Scientist: The target is a MliC family protein from an unclassified Sphingomonas: MIELALFLAAFAPSSFDCAKASSNAQRLVCGDAGLAAMDVEVDRLFKLALRDRALRPATSAQLRAVQRGWIKGRDDCWKADDLRRCVLANYAQRIHQLRQGYANARSQDGKGRSLGPFAYRCAGLGALVGATFINTGPGAVWIEWADKGMALPQARSASGARYAGTQTDSGYVFWIKGRSATLQRPGQRGLTCTQDETG

The starting nanobody, numbered sequentially like the target, is: QVQLVESGGGLVQAGGSLRLSCTASGRTSSISENAWFRQAPGKEREFLATVYSFFHGTYYMDSVKGRFTISRDKGKNTVYLQMDSLKPEDTAVYYCTAQLFILRGRQYWGQGTQVTVSS

A model of the two together, with the target as the first chain:
């Protein structure tokens, strides 16, 4: 009878029904527009990966199994010291994994909120740094190399794009200016990095 | 650029255990994901388990969850599959894989190791 009375709930758009959110992680995502946008991006990338006609049945089964387990892992973030940091890291890592592992996930970037992964060669580091950028306002980057992997939220900067760790990731900075970057690790001199072009 | 060698297969009685190993050589520092698959005679290849390098990194098919455990030892460039409570239907050739983060969509495969579970 009164249709306008049904717009009492305020929630961010996500891939799941926020009225039925049942975990602390789900409730956080529904109340945080940035995390909700990352959730939509994961779902977009996952569906693109599944729609690849070249995907073999065993690889399709793997993709589905990993996604189910990832959802459970995200929902276990209530066990972490910092719920929001855990959820952010889980989303950033999953976006990176889908983009890295499935060519079709990268096929429609004009409709999405993520780019990469890109490879950076950092002077004095024995491995390439993989970086996936997420523009869901506020932004984040997933970076990984060798034995390290972390999500860095976007921080203020006078120029370029600066991503700085918080909490246990404090002291990590990844700062992009054009095709160059600086990688800062706790207690160490910053490394100069350049984006590695692929042929 | 990455070579994978499986070992640890063999004959085992039902209810028994085996631990498979997969040792990588070559450009191993770029490995972002390892997985195990199996293929029984006359059957399609089946995904079993995946491990990623970081948090919340292990994932399993429901058919093996609770019985199989995947793990990595980065120091030895080796991924393991611990298989407990083995059943005759686990009889197959087991394959390990590696995926490199800079070679999008490309997987490297080992040659496989035979596991035979007797009744």

Colleague: All the structures and binding effects we discuss are computed, not measured.

Scientist: The first mutant carries Tyr52Ile in CDR2 and Phe101Met in CDR3. Tyr52 rests on the target's Val66 and Gln97, while Phe101 covers target residues 128 to 130 and makes a backbone hydrogen bond to target Gln100. How well does it bind?

Colleague: Probably about as well as before, so the starting sequence remains the working design. Ile52 keeps only the Gln97 contact, and Met101 shifts to the target's Glu144 and Trp145. The new packing may offset what is lost.

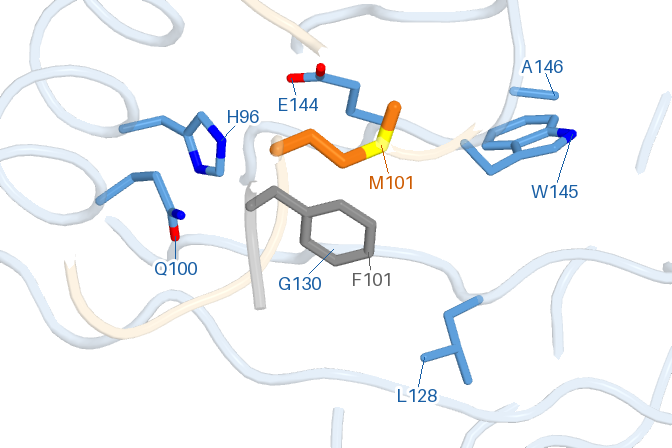
Phe101Met near target Leu128, Glu144 and Trp145, with the old side chain gray, the new one orange and target residues blue. Here and below, any dashes link polar atoms that lie close in one sampled model; only those that persist from model to model count as bonds in the text.

Scientist: Take Ser53Arg in CDR2 with Leu103Ser in CDR3. Neither original residue touches the target steadily. Does binding drop?

Colleague: No, it is predicted to climb, and both replacements enter the working design. Arg53 packs against target Ala146 and hydrogen-bonds to its backbone, while Ser103 just grazes target Gln100. Arginine's reach plausibly adds an anchor, though removing an unused greasy leucine could also help.

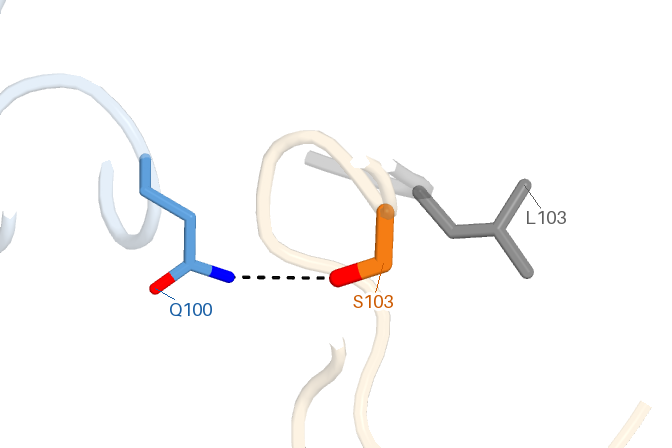
Leu103Ser beside the target's Gln100.

Scientist: In CDR3, Gln99 hydrogen-bonds to target Gln100, and Gln107 brushes target Gln62. Do Gln99Thr and Gln107Phe make the binder less sticky?

Colleague: Yes, far less sticky in the prediction. Thr99 loses the hydrogen bond, and Phe107 settles on target Thr59. Threonine may be too short or the ring may displace the loop, but the two effects can't be separated.

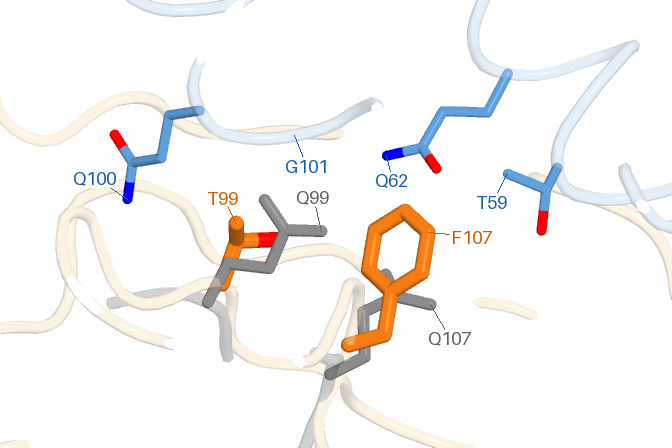
Gln107Phe and Gln99Thr with target Thr59, Gln62 and Gln100.

Scientist: Consider Ala35Leu, Tyr52Trp and Phe101Trp. Ala35, in CDR1, lightly touches target Gln62, Tyr52 lies on target Gln97, and Phe101 covers target Gln100 and residues 128 to 130. Does binding go down?

Colleague: Yes, predicted binding falls steeply. The mutant has no reliable placement on the target, so its contacts are unknown. Three larger side chains may overcrowd the interface.

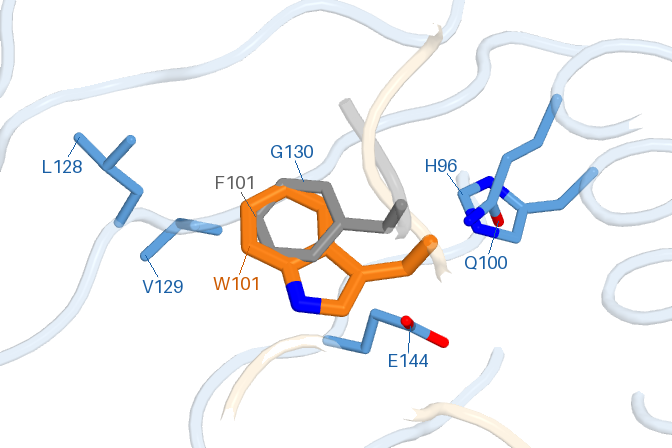
Phe101Trp with the target's Gln100, Leu128, Val129 and Gly130.

Scientist: Gln99 and Leu100 both hydrogen-bond to the target's Gln100, the leucine through its backbone. How does the binder fare with Gln99Ile and Leu100Phe?

Colleague: Probably much as before, and the working design stands. Phe100 retains the backbone bond, which needs no particular side chain. Ile99 only skims target Gly101, so the glutamine's bond appears dispensable.

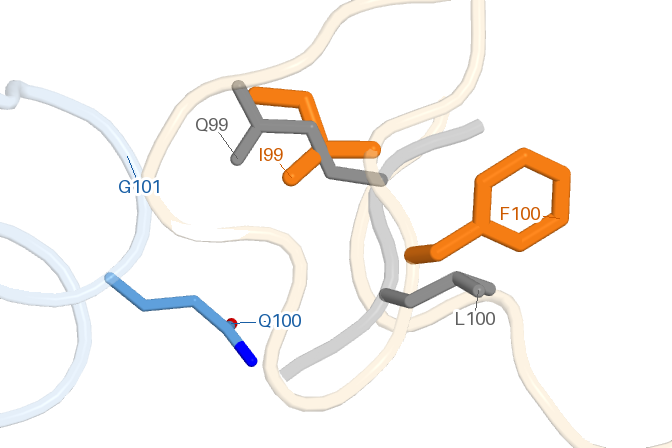
Gln99Ile and Leu100Phe near target Gln100 and Gly101.

Scientist: Judge Thr50Ser with Leu100Gln. Thr50, in CDR2, hydrogen-bonds to target Gln62, and Leu100 has that backbone bond. Does binding drop?

Colleague: Yes, it is expected to drop. Gln100 of the binder keeps the backbone bond, but Ser50 loses its bond to Gln62, and binder Met61 leaves target Ala61. Threonine's methyl may hold its hydroxyl in position, although a polar residue at 100 could also be costly.

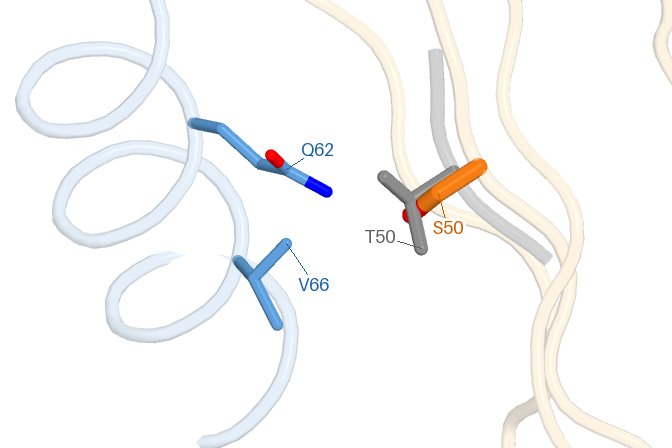
Thr50Ser beside target Gln62 and Val66.

Scientist: What about His56Gly and Gln99Leu? His56, in CDR2, packs on target Gly73, and Gln99 still bonds to target Gln100. Is this mutant less sticky?

Colleague: No, it is modelled as about equally sticky, and neither replacement is kept. Gly56 makes no steady contact, while Leu99 packs against Gln100, perhaps compensating for the missing hydrogen bond.

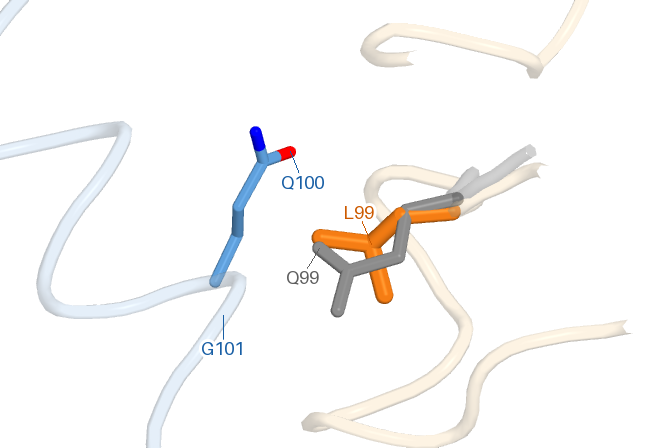
Gln99Leu with the target's Gln100 and Gly101.

Scientist: Now pair Gln99Leu with Phe54Ser. Phe54, in CDR2, lies against the target's Trp142, Glu144 and residues 147 to 149, and its backbone bonds to target Gln93. Does binding go down?

Colleague: No, predicted binding goes up, and this becomes the working design. Leu99 again packs on Gln100. Ser54 keeps the Gln93 bond and adds one to Glu144. Binder Phe55 takes over Trp142, and binder Arg53 exchanges its Ala146 hydrogen bond for a salt bridge with target Asp147. A small hydroxyl seems to suit this charged patch, though serine never appears as a lone replacement.

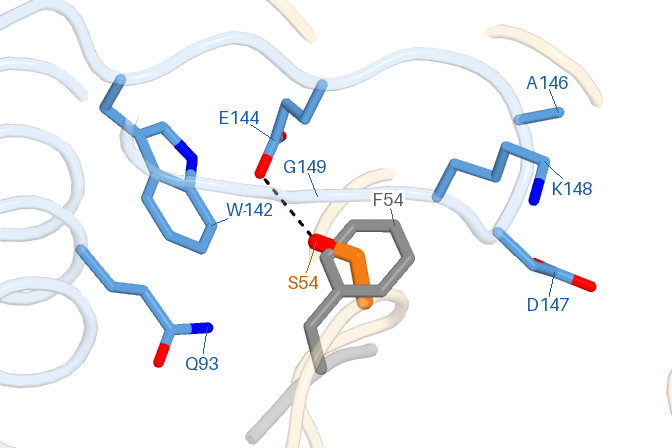
Phe54Ser among target Gln93, Trp142, Glu144, Asp147 and Lys148.

Scientist: In CDR3, Phe101 packs on target Ala119 and residues 128 to 130, Ile102 makes only glancing contacts, and Ser103 has no steady partner. After Phe101Ile, Ile102Gly and Ser103Gly, how well does it bind?

Colleague: Probably better than before, and all three join the working design. Ile101 sits against target Leu128 and Glu144, the glycines contribute almost no contact, and binder Arg53 regains its bond to target Ala146. Glycine's flexibility may let the loop settle, but the contacts alone don't explain the gain.

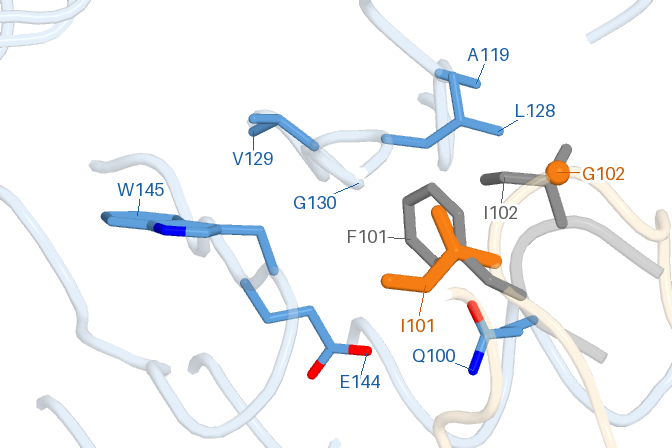
Phe101Ile and Ile102Gly near target Ala119, Leu128 and Glu144.

Scientist: Judge Ala35Asp, Thr50Leu and Tyr59Phe. Ala35 grazes target Gln62, Thr50 hydrogen-bonds to it, and Tyr59, in CDR2, lies on the target's Val66, Gly69 and Trp70. Does binding drop?

Colleague: Yes, the computed drop is large. Asp35 gains a hydrogen bond to Gln62, but Leu50 cannot make one, and binder Glu33 loses its own. Phe59 shifts from Trp70 toward target Ala65. Disturbing the polar network around Gln62 is a likely cause.

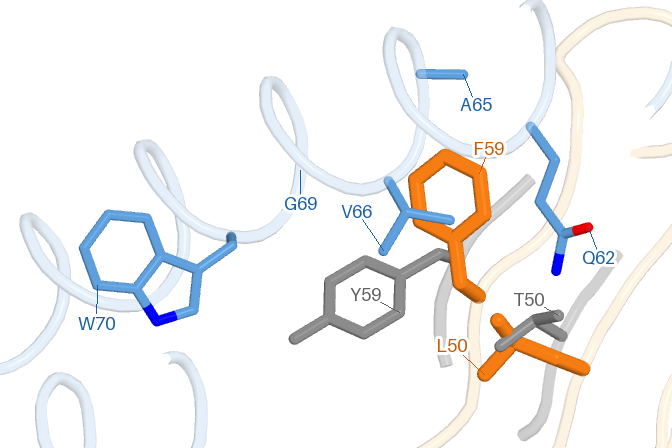
Tyr59Phe and Thr50Leu with target Gln62, Ala65, Val66 and Trp70.

Scientist: Tyr52 rests on target Gln97, and Tyr59 on that same helical patch. Do Tyr52Thr and Tyr59Val leave the binder less sticky?

Colleague: Yes, it is predicted to be less sticky. Thr52 hardly reaches Gln97, and Val59 packs on target Ala65 and Val66 but misses Gly69 and Trp70. Binder Glu33 and Ser54 also lose hydrogen bonds. The shorter side chains probably leave gaps the rings used to fill.

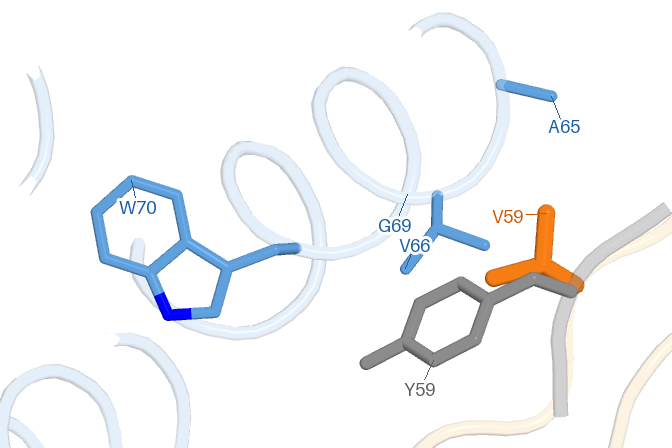
Tyr59Val with the target's Ala65, Val66, Gly69 and Trp70.

Scientist: Ser32, in CDR1, hydrogen-bonds to target Gln100. Ser54 bonds to target Gln93 and Glu144 and touches target Lys148. With Ser32Asn and Ser54Asp, does binding go down?

Colleague: Yes, it is expected to fall sharply. Asn32 packs on Gln100 without the hydrogen bond. Asp54 puts a negative charge beside Glu144, and binder Arg53 loses its salt bridge to target Asp147. Repulsion plausibly unsettles CDR2.

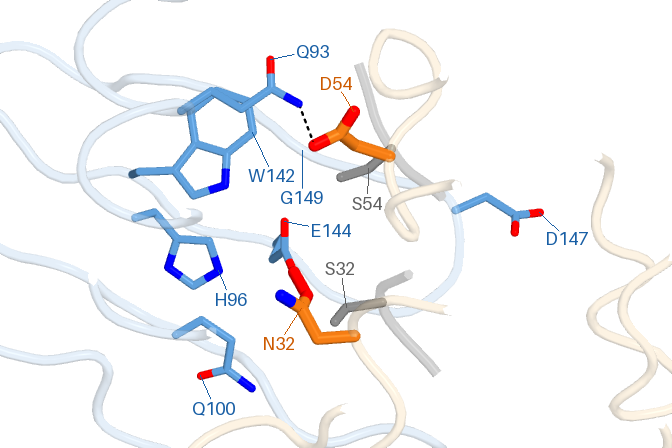
Ser54Asp and Ser32Asn near target Gln100, Glu144 and Asp147.

Scientist: Phe55 packs on the target's Ala89, Asn90, Gln93 and Trp142, and the backbone of His56 bonds to that Gln93. How well does a mutant with Phe55Asn and His56Gly bind?

Colleague: Probably about as well as the working design, which stays unchanged. Gly56 loses contact, but Asn55 and binder Ser54 make new hydrogen bonds to Gln93. These polar contacts may make up for the ring.

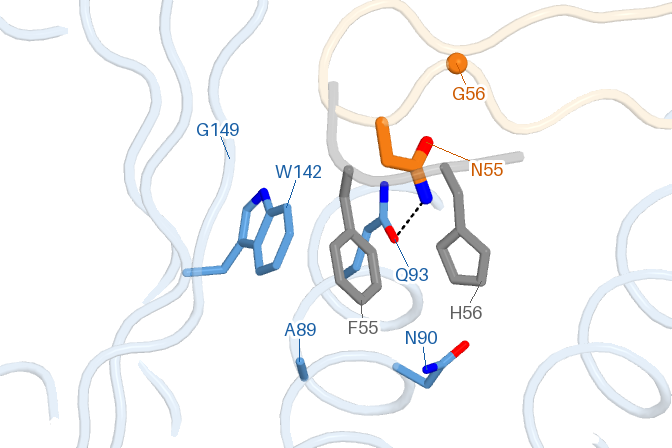
Phe55Asn and His56Gly with target Ala89, Asn90, Gln93 and Trp142.

Scientist: Judge Ser30Lys in CDR1 with Gly105Leu in CDR3. Ser30 skims target Leu128, and Gly105 bonds backbone to backbone with target Gln100. Does binding drop?

Colleague: Yes, heavily, by prediction. Lys30 packs on Leu128, but Leu105 loses the backbone bond, and the salt bridge from binder Arg53 disappears. Having no side chain, glycine may allow a close approach that leucine prevents, though the lysine could share the blame.

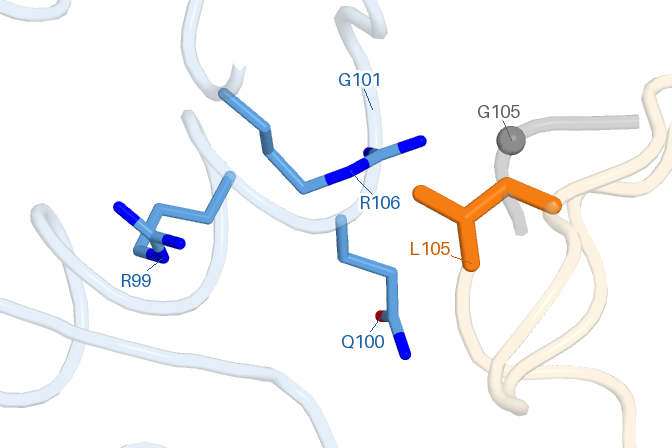
Gly105Leu beside target Gln100, Gly101 and Arg106.

Scientist: Take Tyr52Ile, Arg53Gly and Phe55Leu. Tyr52 touches target Gln97, Arg53 holds target Ala146 and Asp147, and Phe55 packs around target Gln93 and Trp142. Is the binder less sticky?

Colleague: Yes, it is modelled as much less sticky. Ile52 and Leu55 keep their predecessors' partners. Gly53 gains a backbone bond to Gln93 but gives up all of arginine's contacts, and binder Ser54 lets go of target Glu144. Since other mutants tolerate replacements at 52 and 55, losing arginine is the likeliest cause.

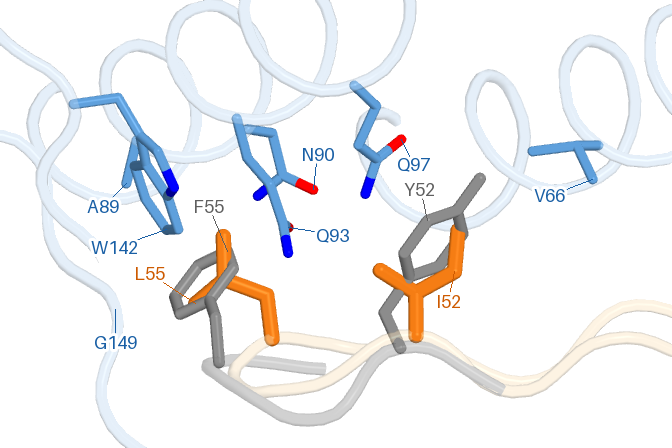
Phe55Leu and Tyr52Ile with target Asn90, Gln93, Gln97 and Trp142.

Scientist: Ser54 engages the target's Gln93, Glu144 and Lys148, and Ile101 packs on target Leu128 and Glu144. After Ser54Asp and Ile101Val, does binding go down?

Colleague: Yes, predicted binding goes down a long way. Asp54 moves to the backbone of target Gly149, binder Arg53 again loses its salt bridge, and the shorter Val101 makes only faint contacts. Both Asp54 mutants fare badly, suggesting that this acidic neighborhood disfavors another carboxylate.

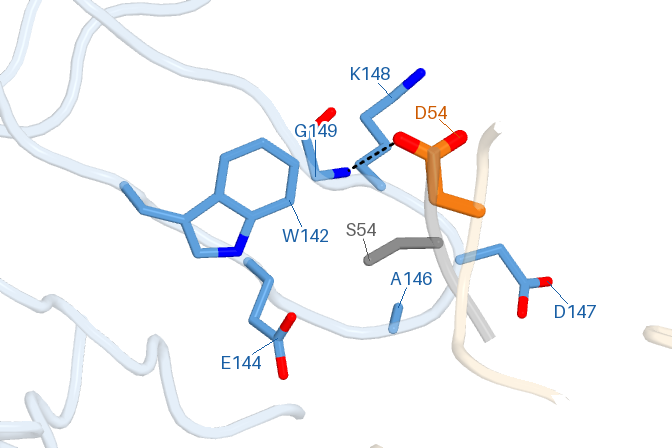
Ser54Asp near target Glu144, Asp147, Lys148 and Gly149.

Scientist: Which design comes out best overall?

Colleague: The working design, with Arg53, Ser54, Leu99, Ile101, Gly102 and Gly103. It has a confidently modelled interface and is predicted to bind far better than the start: QVQLVESGGGLVQAGGSLRLSCTASGRTSSISENAWFRQAPGKEREFLATVYRSFHGTYYMDSVKGRFTISRDKGKNTVYLQMDSLKPEDTAVYYCTALLIGGRGRQYWGQGTQVTVSS

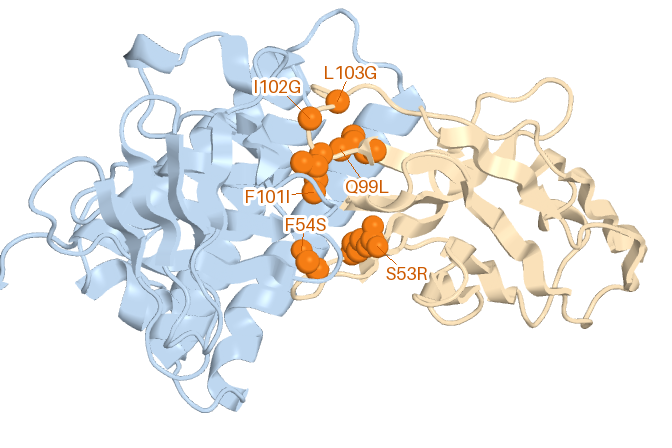
The final complex, with the target pale blue, the binder pale orange and side chains that differ from the start as orange spheres.

Scientist: So what does this target want from a binder?

Colleague: Replacements come in groups, so individual roles are inferred. Facing the target's acidic Glu144 and Asp147, the predictions favor a long, positive arginine at binder position 53 and a small, neutral serine at 54. Along the helix from target Gln62 to Trp70, they favor hydrogen bonds from binder Glu33 and Thr50, with tyrosine packing at 59.

Around target Gln100, they favor binder Ser32 and Gly105 for hydrogen bonding, with leucine fitting at 99. Isoleucine at 101, followed by two glycines, suits the surface near target Leu128. Binder positions 55 and 56 look more forgiving.

The predictions argue against a negative charge at 54, removing Arg53, losing the hydrogen bond from 50, adding bulk at 105, shrinking both interface tyrosines together, or enlarging 35, 52 and 101 at once.